# Designing a minibinder against pyridoxamine 5'-phosphate oxidase

A methionine, flexible and hydrophobic, sat on a strand at the binding site of this target, a pyridoxamine 5'-phosphate oxidase from Streptomyces. The starting minibinder, 71 residues long, paired its first strand with that one.

Target: MTAGRLAEMSGAEALWLLEGSARGRLVLLRRGEPVVRPAAHLDARHLVVRAPVQAASVPPAVTYQVDDLPGSAVPGWSITVMGPATEIAEPHEAAHCRRTLDGWVHGPHDTLLRITP

Starting binder: MRKIYINPDPDVFIMVPMDTDDFDPVSITKEEFKKLAKKAEKIYDLPDGLTLYVFTYKGKKYWALARKKIN

A model of the two together, with the target as the first chain:
Amino acid sequence: MTAGRLAEMSGAEALWLLEGSARGRLVLLRRGEPVVRPAAHLDARHLVVRAPVQAASVPPAVTYQVDDLPGSAVPGWSITVMGPATEIAEPHEAAHCRRTLDGWVHGPHDTLLRITP
Amino acid sequence: MRKIYINPDPDVFIMVPMDTDDFDPVSITKEEFKKLAKKAEKIYDLPDGLTLYVFTYKGKKYWALARKKIN
């Protein structure tokens, strides 16, 4: 079977691929049900995701996924990041991240998450 | 523990467990995915041509994302 196709990748490789996109999707479980929200991201090494979710409703672990390269009907790759997420709440860091992440994040909430190594 | 996975093959699907604190994603072939999707417990239509499936595989519940135009 294809169980060996999943591979943990280096931060440099992830940075290269993620640099070609600023958008992805955050998937989290709420009451046992998957919820998918559009999201934007910074840099794979310091993976910071900005998404329209309530910070209090974010479970300890989340999934962030990027696929669907611009101009392609069939993407040649996808990147899936899974792990623990913590809110970026320190005011200076949060302000910097929002200034840098001038992406489309649409909704009633605006939360910054770090998916930590 | 954070893990970053790359899937270089658009005909291979990643399934993410729903019922555990320990994430061990599973990859499956397109043929296996089609069989599981036919028996999906829940199907969510999403923007941008995506569909999210919830199904049981080897006794565990998983979700998986797929494009609607799976050949």

All structures and binding outcomes were computed, and none was checked by experiment. Each mutant was compared with the template, the best design up to that point. Substitutions always refer to the binder.

## 1. Arg2His/Arg67Lys

Arg2, in the opening loop, lay against target Val81, Ile115, Thr116 and Pro117. Arg67, on strand 6, formed salt bridges with target Asp67 and Asp68 but sat near the like-charged Arg25. Predicted affinity was about the same, and the template stayed. His2 only grazed the target, while Lys67 kept the Asp68 bridge without the close approach to Arg25, so loss and relief may have cancelled.

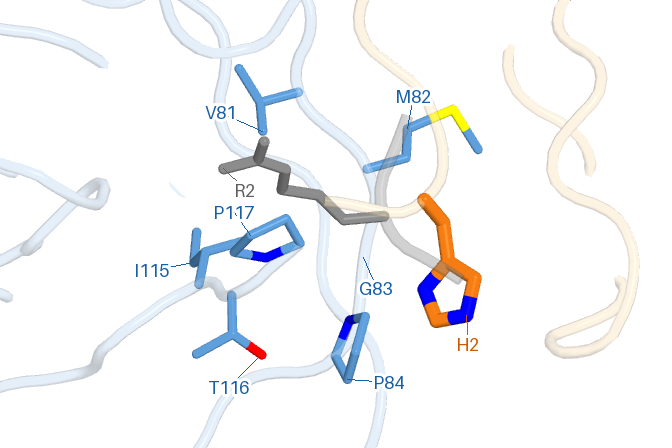
Arg2His near target Val81, Ile115 and Pro117, with the old side chain gray, the new one orange and target residues blue. Dashes in these pictures mark polar contacts in a single prediction; the discussion ignores those that don't recur across predictions.

## 2. Val12Ile/Leu52His

Val12, on strand 2, had no steady target contact, and Leu52, on strand 5, rested on target Pro34. The mutant was predicted to bind far more weakly. No reliable pose emerged. A polar histidine may suit this hydrophobic patch poorly, although the substitutions were not tested separately.

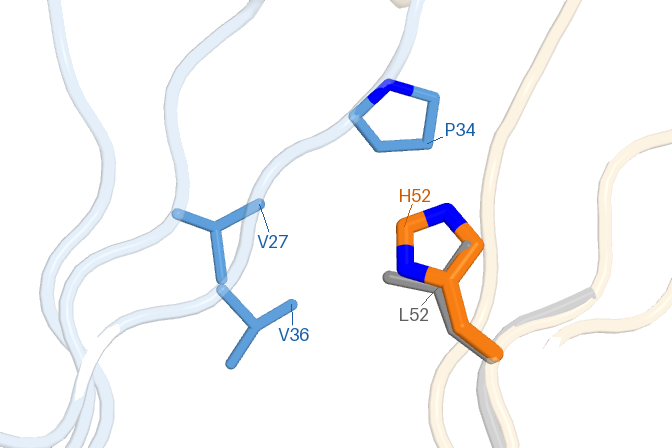
Leu52His overlaid on the template's pose, beside target Val27, Pro34 and Val36.

## 3. Val26Ile/Leu65Glu

Val26, on strand 3, brushed target Leu6, while Leu65, on strand 6, lightly touched target Arg25, Val27 and Gln65. Predicted binding hardly changed. Ile26 remained peripheral, and Glu65 formed a salt bridge with target Arg25, perhaps gaining no more than it cost to strip water from both charges.

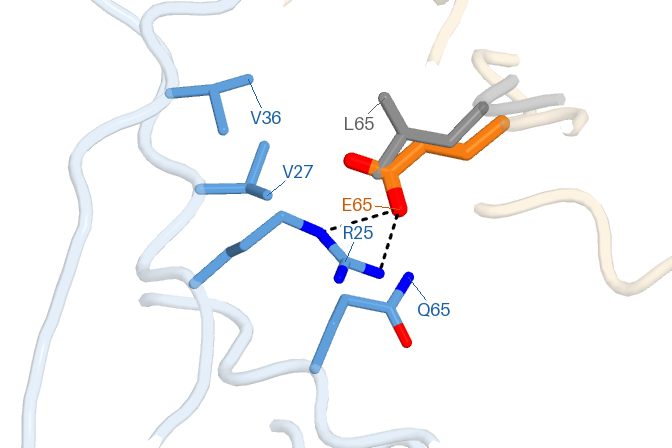
Leu65Glu with target Arg25, Val27, Val36 and Gln65.

## 4. Pro8Asp/Val26Phe

Loop residue Pro8 skimmed target Arg5, Gly76 and Trp77, and Val26 skimmed target Leu6. The pair was expected neither to help nor to hurt. Both new side chains also made only glancing contact, suggesting tolerant positions at the rim.

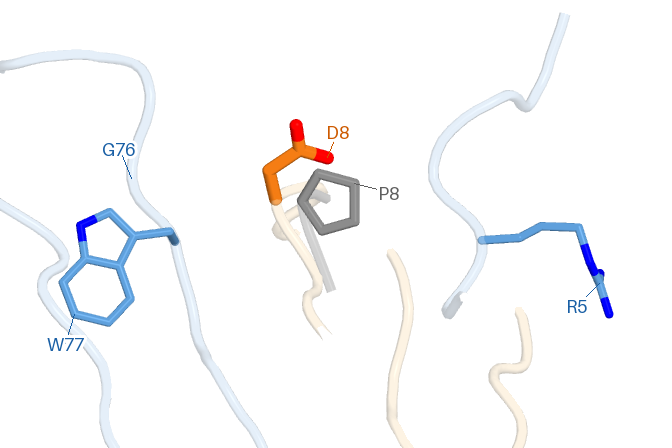
Pro8Asp near target Arg5, Gly76 and Trp77.

## 5. Ile6Leu

Ile6, on strand 1, touched target Met9 and made a backbone hydrogen bond with target Ala7. Predicted affinity increased, and this mutant became the template. The leucine lost that bond but kept Met9 and reached Leu17 on a target helix. Branching one carbon farther from the backbone probably fitted this hydrophobic surface better.

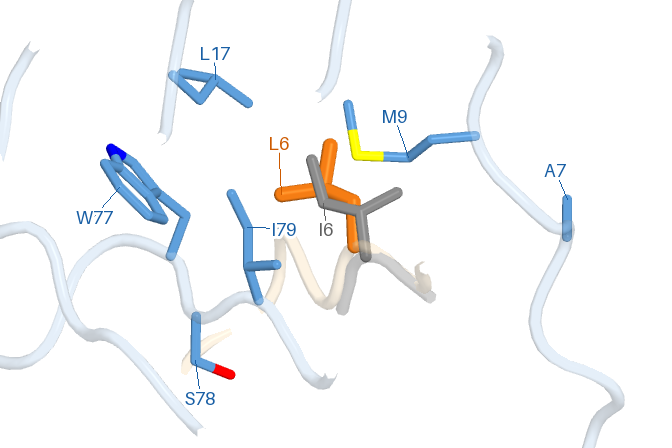
Ile6Leu among target Met9, Leu17 and Ile79.

## 6. Val54Tyr

Val54, on strand 5, sat against target Pro34. Predicted binding was much weaker. The complex could not be modelled with confidence, plausibly because tyrosine was too bulky for the space valine had filled.

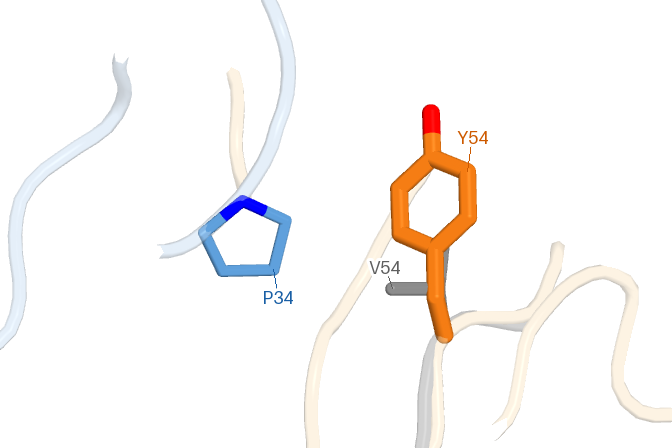
Val54Tyr overlaid on the template's pose, next to target Pro34.

## 7. Ser27Trp/Tyr44His

Ser27, on strand 3, hydrogen-bonded to the backbone of target Gly4 and touched target Leu6. Tyr44, on strand 4, hydrogen-bonded to target Glu33 and lay on Pro34. The mutant was predicted to bind more tightly, and both substitutions were carried forward.

Neither new residue held a steady target contact. Elsewhere, binder Tyr5 gained target Met82, binder Leu6 gained Glu13, and binder Ile14 gained Thr80, while strand 1 loosened from the target's N-terminal segment. The binder may have settled better against the Met82 strand, but neither substitution could be credited alone.

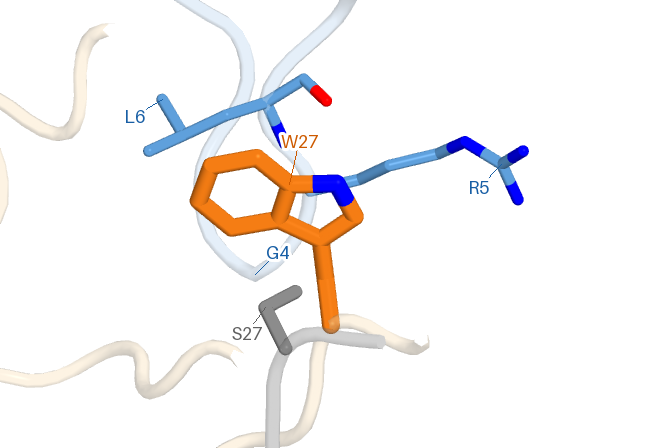
Ser27Trp with target Gly4, Arg5 and Leu6.

## 8. Leu46Phe/Arg67Pro

Leu46, on strand 4, contacted target Val36. Arg67 bridged to target Asp67, still close to Arg25. Predicted affinity decreased. Phe46 touched both Val36 and Arg25, and Pro67 traded the bridge for contact with target Leu69. Binder Leu50 lost Arg25 and binder Met18 lost target Leu29, so the larger ring may have displaced its neighbours.

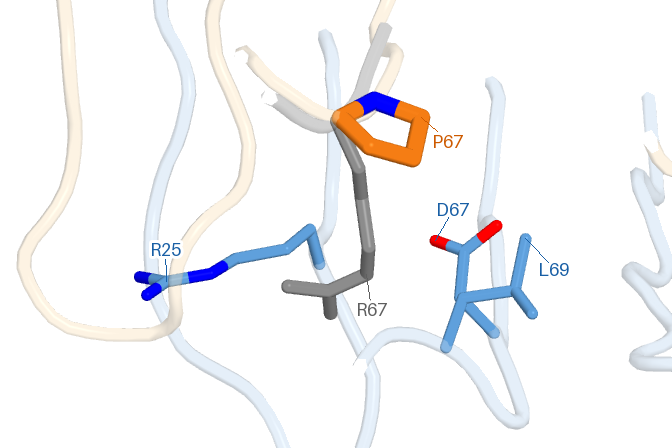
Arg67Pro near target Arg25, Asp67 and Leu69.

## 9. Tyr5Phe

Tyr5, on strand 1, paired its backbone with target Thr80 and leaned on Met82. Predicted binding was essentially unchanged, so tyrosine stayed. Phenylalanine preserved both interactions, implying that the hydroxyl added little.

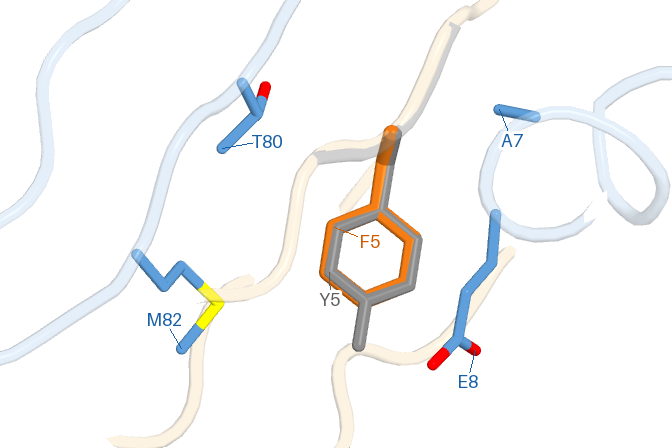
Tyr5Phe beside target Thr80 and Met82.

## 10. Arg2Tyr/Lys3Ser

Arg2 hydrogen-bonded to the backbones of target Arg45 and Ile115 and lay along Val81, Ile115 and Thr116. Lys3, on strand 1, paired its backbone with target Met82. These substitutions were expected to hurt. Ser3 kept the pairing, whereas Tyr2 made packing contacts without the hydrogen bonds. Losing arginine's reach to those backbone groups was a plausible cause, though it was not isolated.

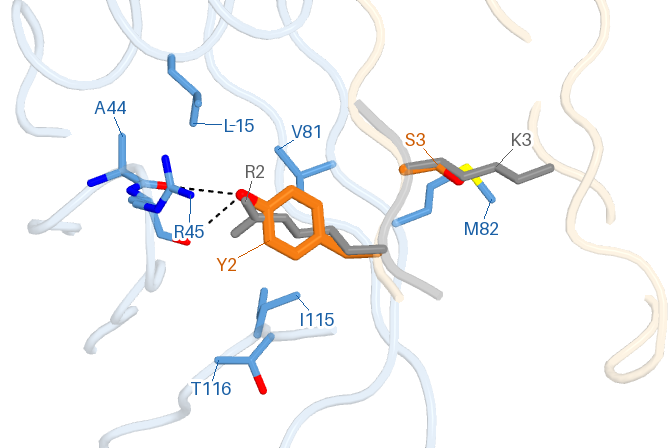
Arg2Tyr/Lys3Ser with target Arg45, Val81, Met82 and Ile115.

## 11. Arg2Ala/Leu6Ile

Arg2 held the same hydrogen bonds, and binder Leu6 nestled against target Glu13, Leu17 and Ile79. Weaker binding was predicted. Ala2 made only a backbone bond with target Thr116, and Ile6 touched Met9 and Leu17 but not Glu13 or Ile79. The result fitted the earlier preference for leucine, although shortening Arg2 may also have mattered.

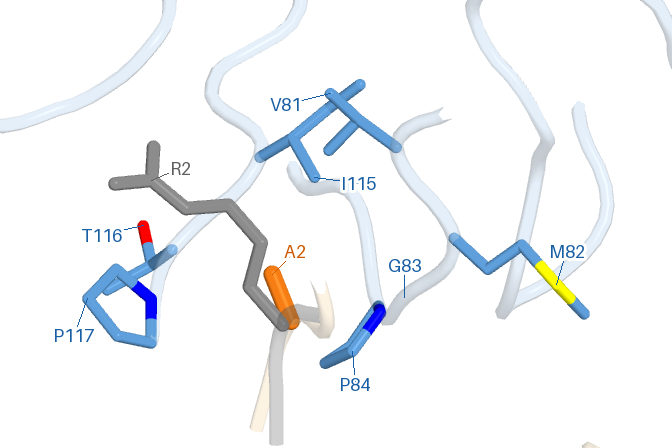
Arg2Ala near target Val81, Ile115, Thr116 and Pro117.

## 12. Lys42Arg

Lys42, on strand 4, was only marginally in contact with target Glu33. Predicted affinity stayed level, and lysine was retained. Arg42 formed a salt bridge with Glu33, but such pairs often contribute little when exposed to water.

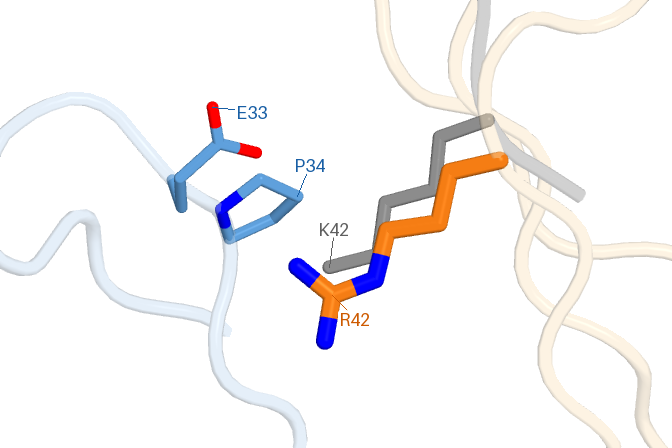
Lys42Arg beside target Glu33 and Pro34.

## 13. Tyr5Phe/Arg67Pro

Tyr5 still engaged target Thr80 and Met82, while Arg67 lay by target Asp67 and Arg25. Predicted binding was stronger, making this the new template. Phe5 kept tyrosine's contacts, and Pro67 had no steady ones.

Because Tyr5Phe alone had been neutral, the gain probably came from Arg67Pro or from the combination. Removing a positive charge near target Arg25 may have outweighed the lost salt bridge. This also pointed to Leu46Phe as the likelier liability in mutant 8.

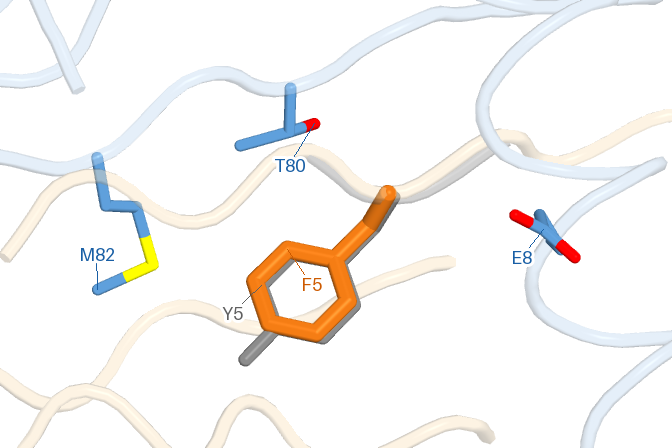
Tyr5Phe with target Glu8, Thr80 and Met82.

## 14. Asn7Pro

Asn7, on strand 1, made a backbone hydrogen bond with target Ser78. Predicted affinity fell sharply. The bond disappeared, binder Leu6 lost target Ile79, and binder Phe23 lost target Ala61. Proline has no amide hydrogen and restricts the backbone, so it probably disrupted the strand pairing.

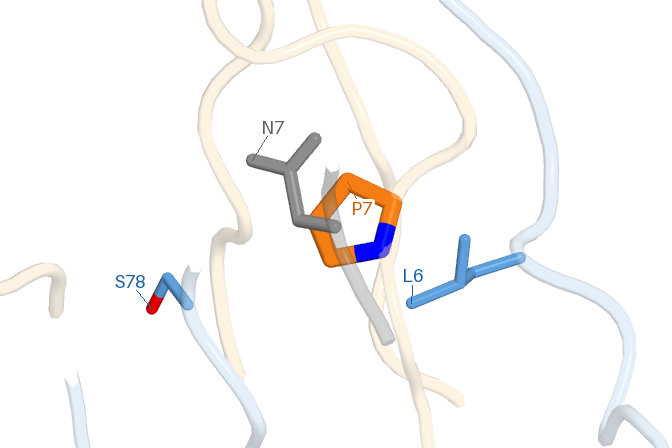
Asn7Pro near target Leu6 and Ser78.

## 15. Pro25Gly/Leu65Phe

Loop residue Pro25 pressed on target Met82, and Leu65 on target Arg25 and Gln65. The pair was expected to hurt considerably. Gly25 gave up Met82 and bonded to the backbone of target Leu6, while Phe65 added target Val27 and Val36. A floppier loop or a crowded ring could each have been responsible.

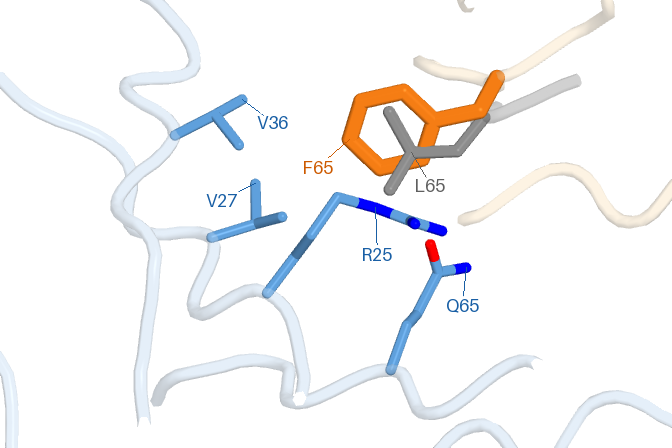
Leu65Phe among target Arg25, Val27, Val36 and Gln65.

## 16. Lys3Val/Leu6Met

Lys3 paired with the backbone of target Met82, and binder Leu6 contacted target Glu13, Leu17 and Ile79. The mutant was predicted to bind much more weakly. The pose shifted: binder Ile4 now paired with target Thr80, and Met6 with Ser78, partners previously held by positions 5 and 7. Val3 lost the Met82 bond, and Arg2 lost its bonds to target Arg45 and Ile115. The strand had apparently slipped by one residue, through either substitution or both.

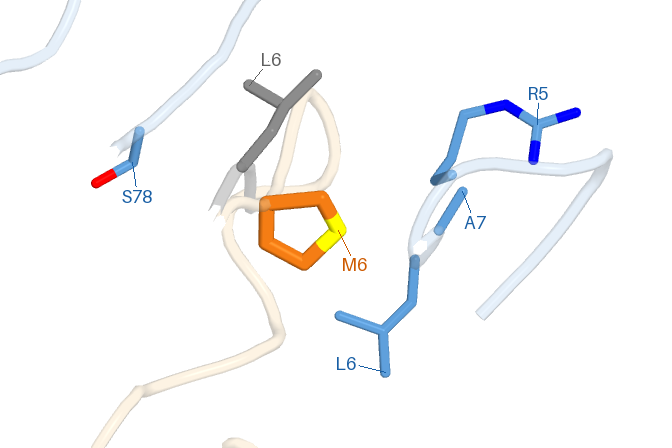
Leu6Met with the template laid onto the mutant's pose, near target Arg5, Leu6, Ala7 and Ser78.

## What the target wants from a binder

The best design was mutant 13, which carried Tyr5Phe/Ile6Leu/Ser27Trp/Tyr44His/Arg67Pro. Its interface was modelled with confidence, and its predicted binding was far stronger than that of the starting binder.

Final binder: MRKIFLNPDPDVFIMVPMDTDDFDPVWITKEEFKKLAKKAEKIHDLPDGLTLYVFTYKGKKYWALAPKKIN

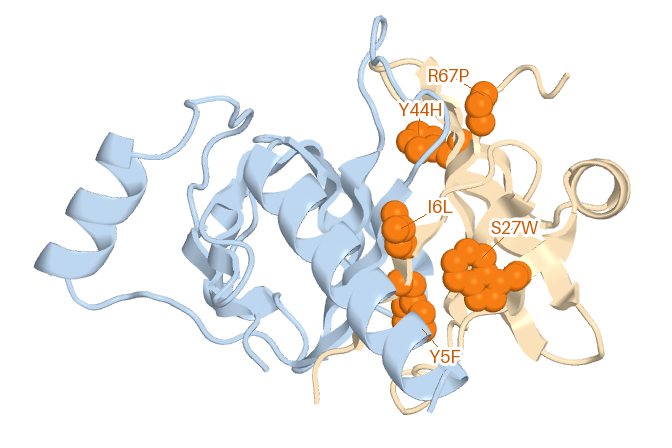
The final complex, with the target pale blue, the binder pale orange and side chains that differ from the start as orange spheres.

The predictions favored a binder strand paired through positions 3, 5 and 7 with target Met82, Thr80 and Ser78. Leucine was preferred at position 6, against target Leu17 and Ile79, and either tyrosine or phenylalanine served at 5. Binder Phe5, Val16, Phe23 and Pro25 surrounded target Met82. Arg2 reached the backbones of target Ala44, Arg45 and Ile115, although histidine was tolerated in an early double mutant.

On the second patch, the models favored compact hydrophobic residues at binder positions 46, 52 and 54, over target Pro34 and Val36, with binder Trp63 alongside. Position 67 appeared better without a positive charge near target Arg25, and new salt bridges brought no clear predicted gain.

The clearest changes to avoid were proline at 7 and tyrosine at 54. Histidine at 52, phenylalanine at 46 or 65, glycine at 25, and valine at 3 or methionine at 6 were also suspect, but each was tested only alongside another substitution.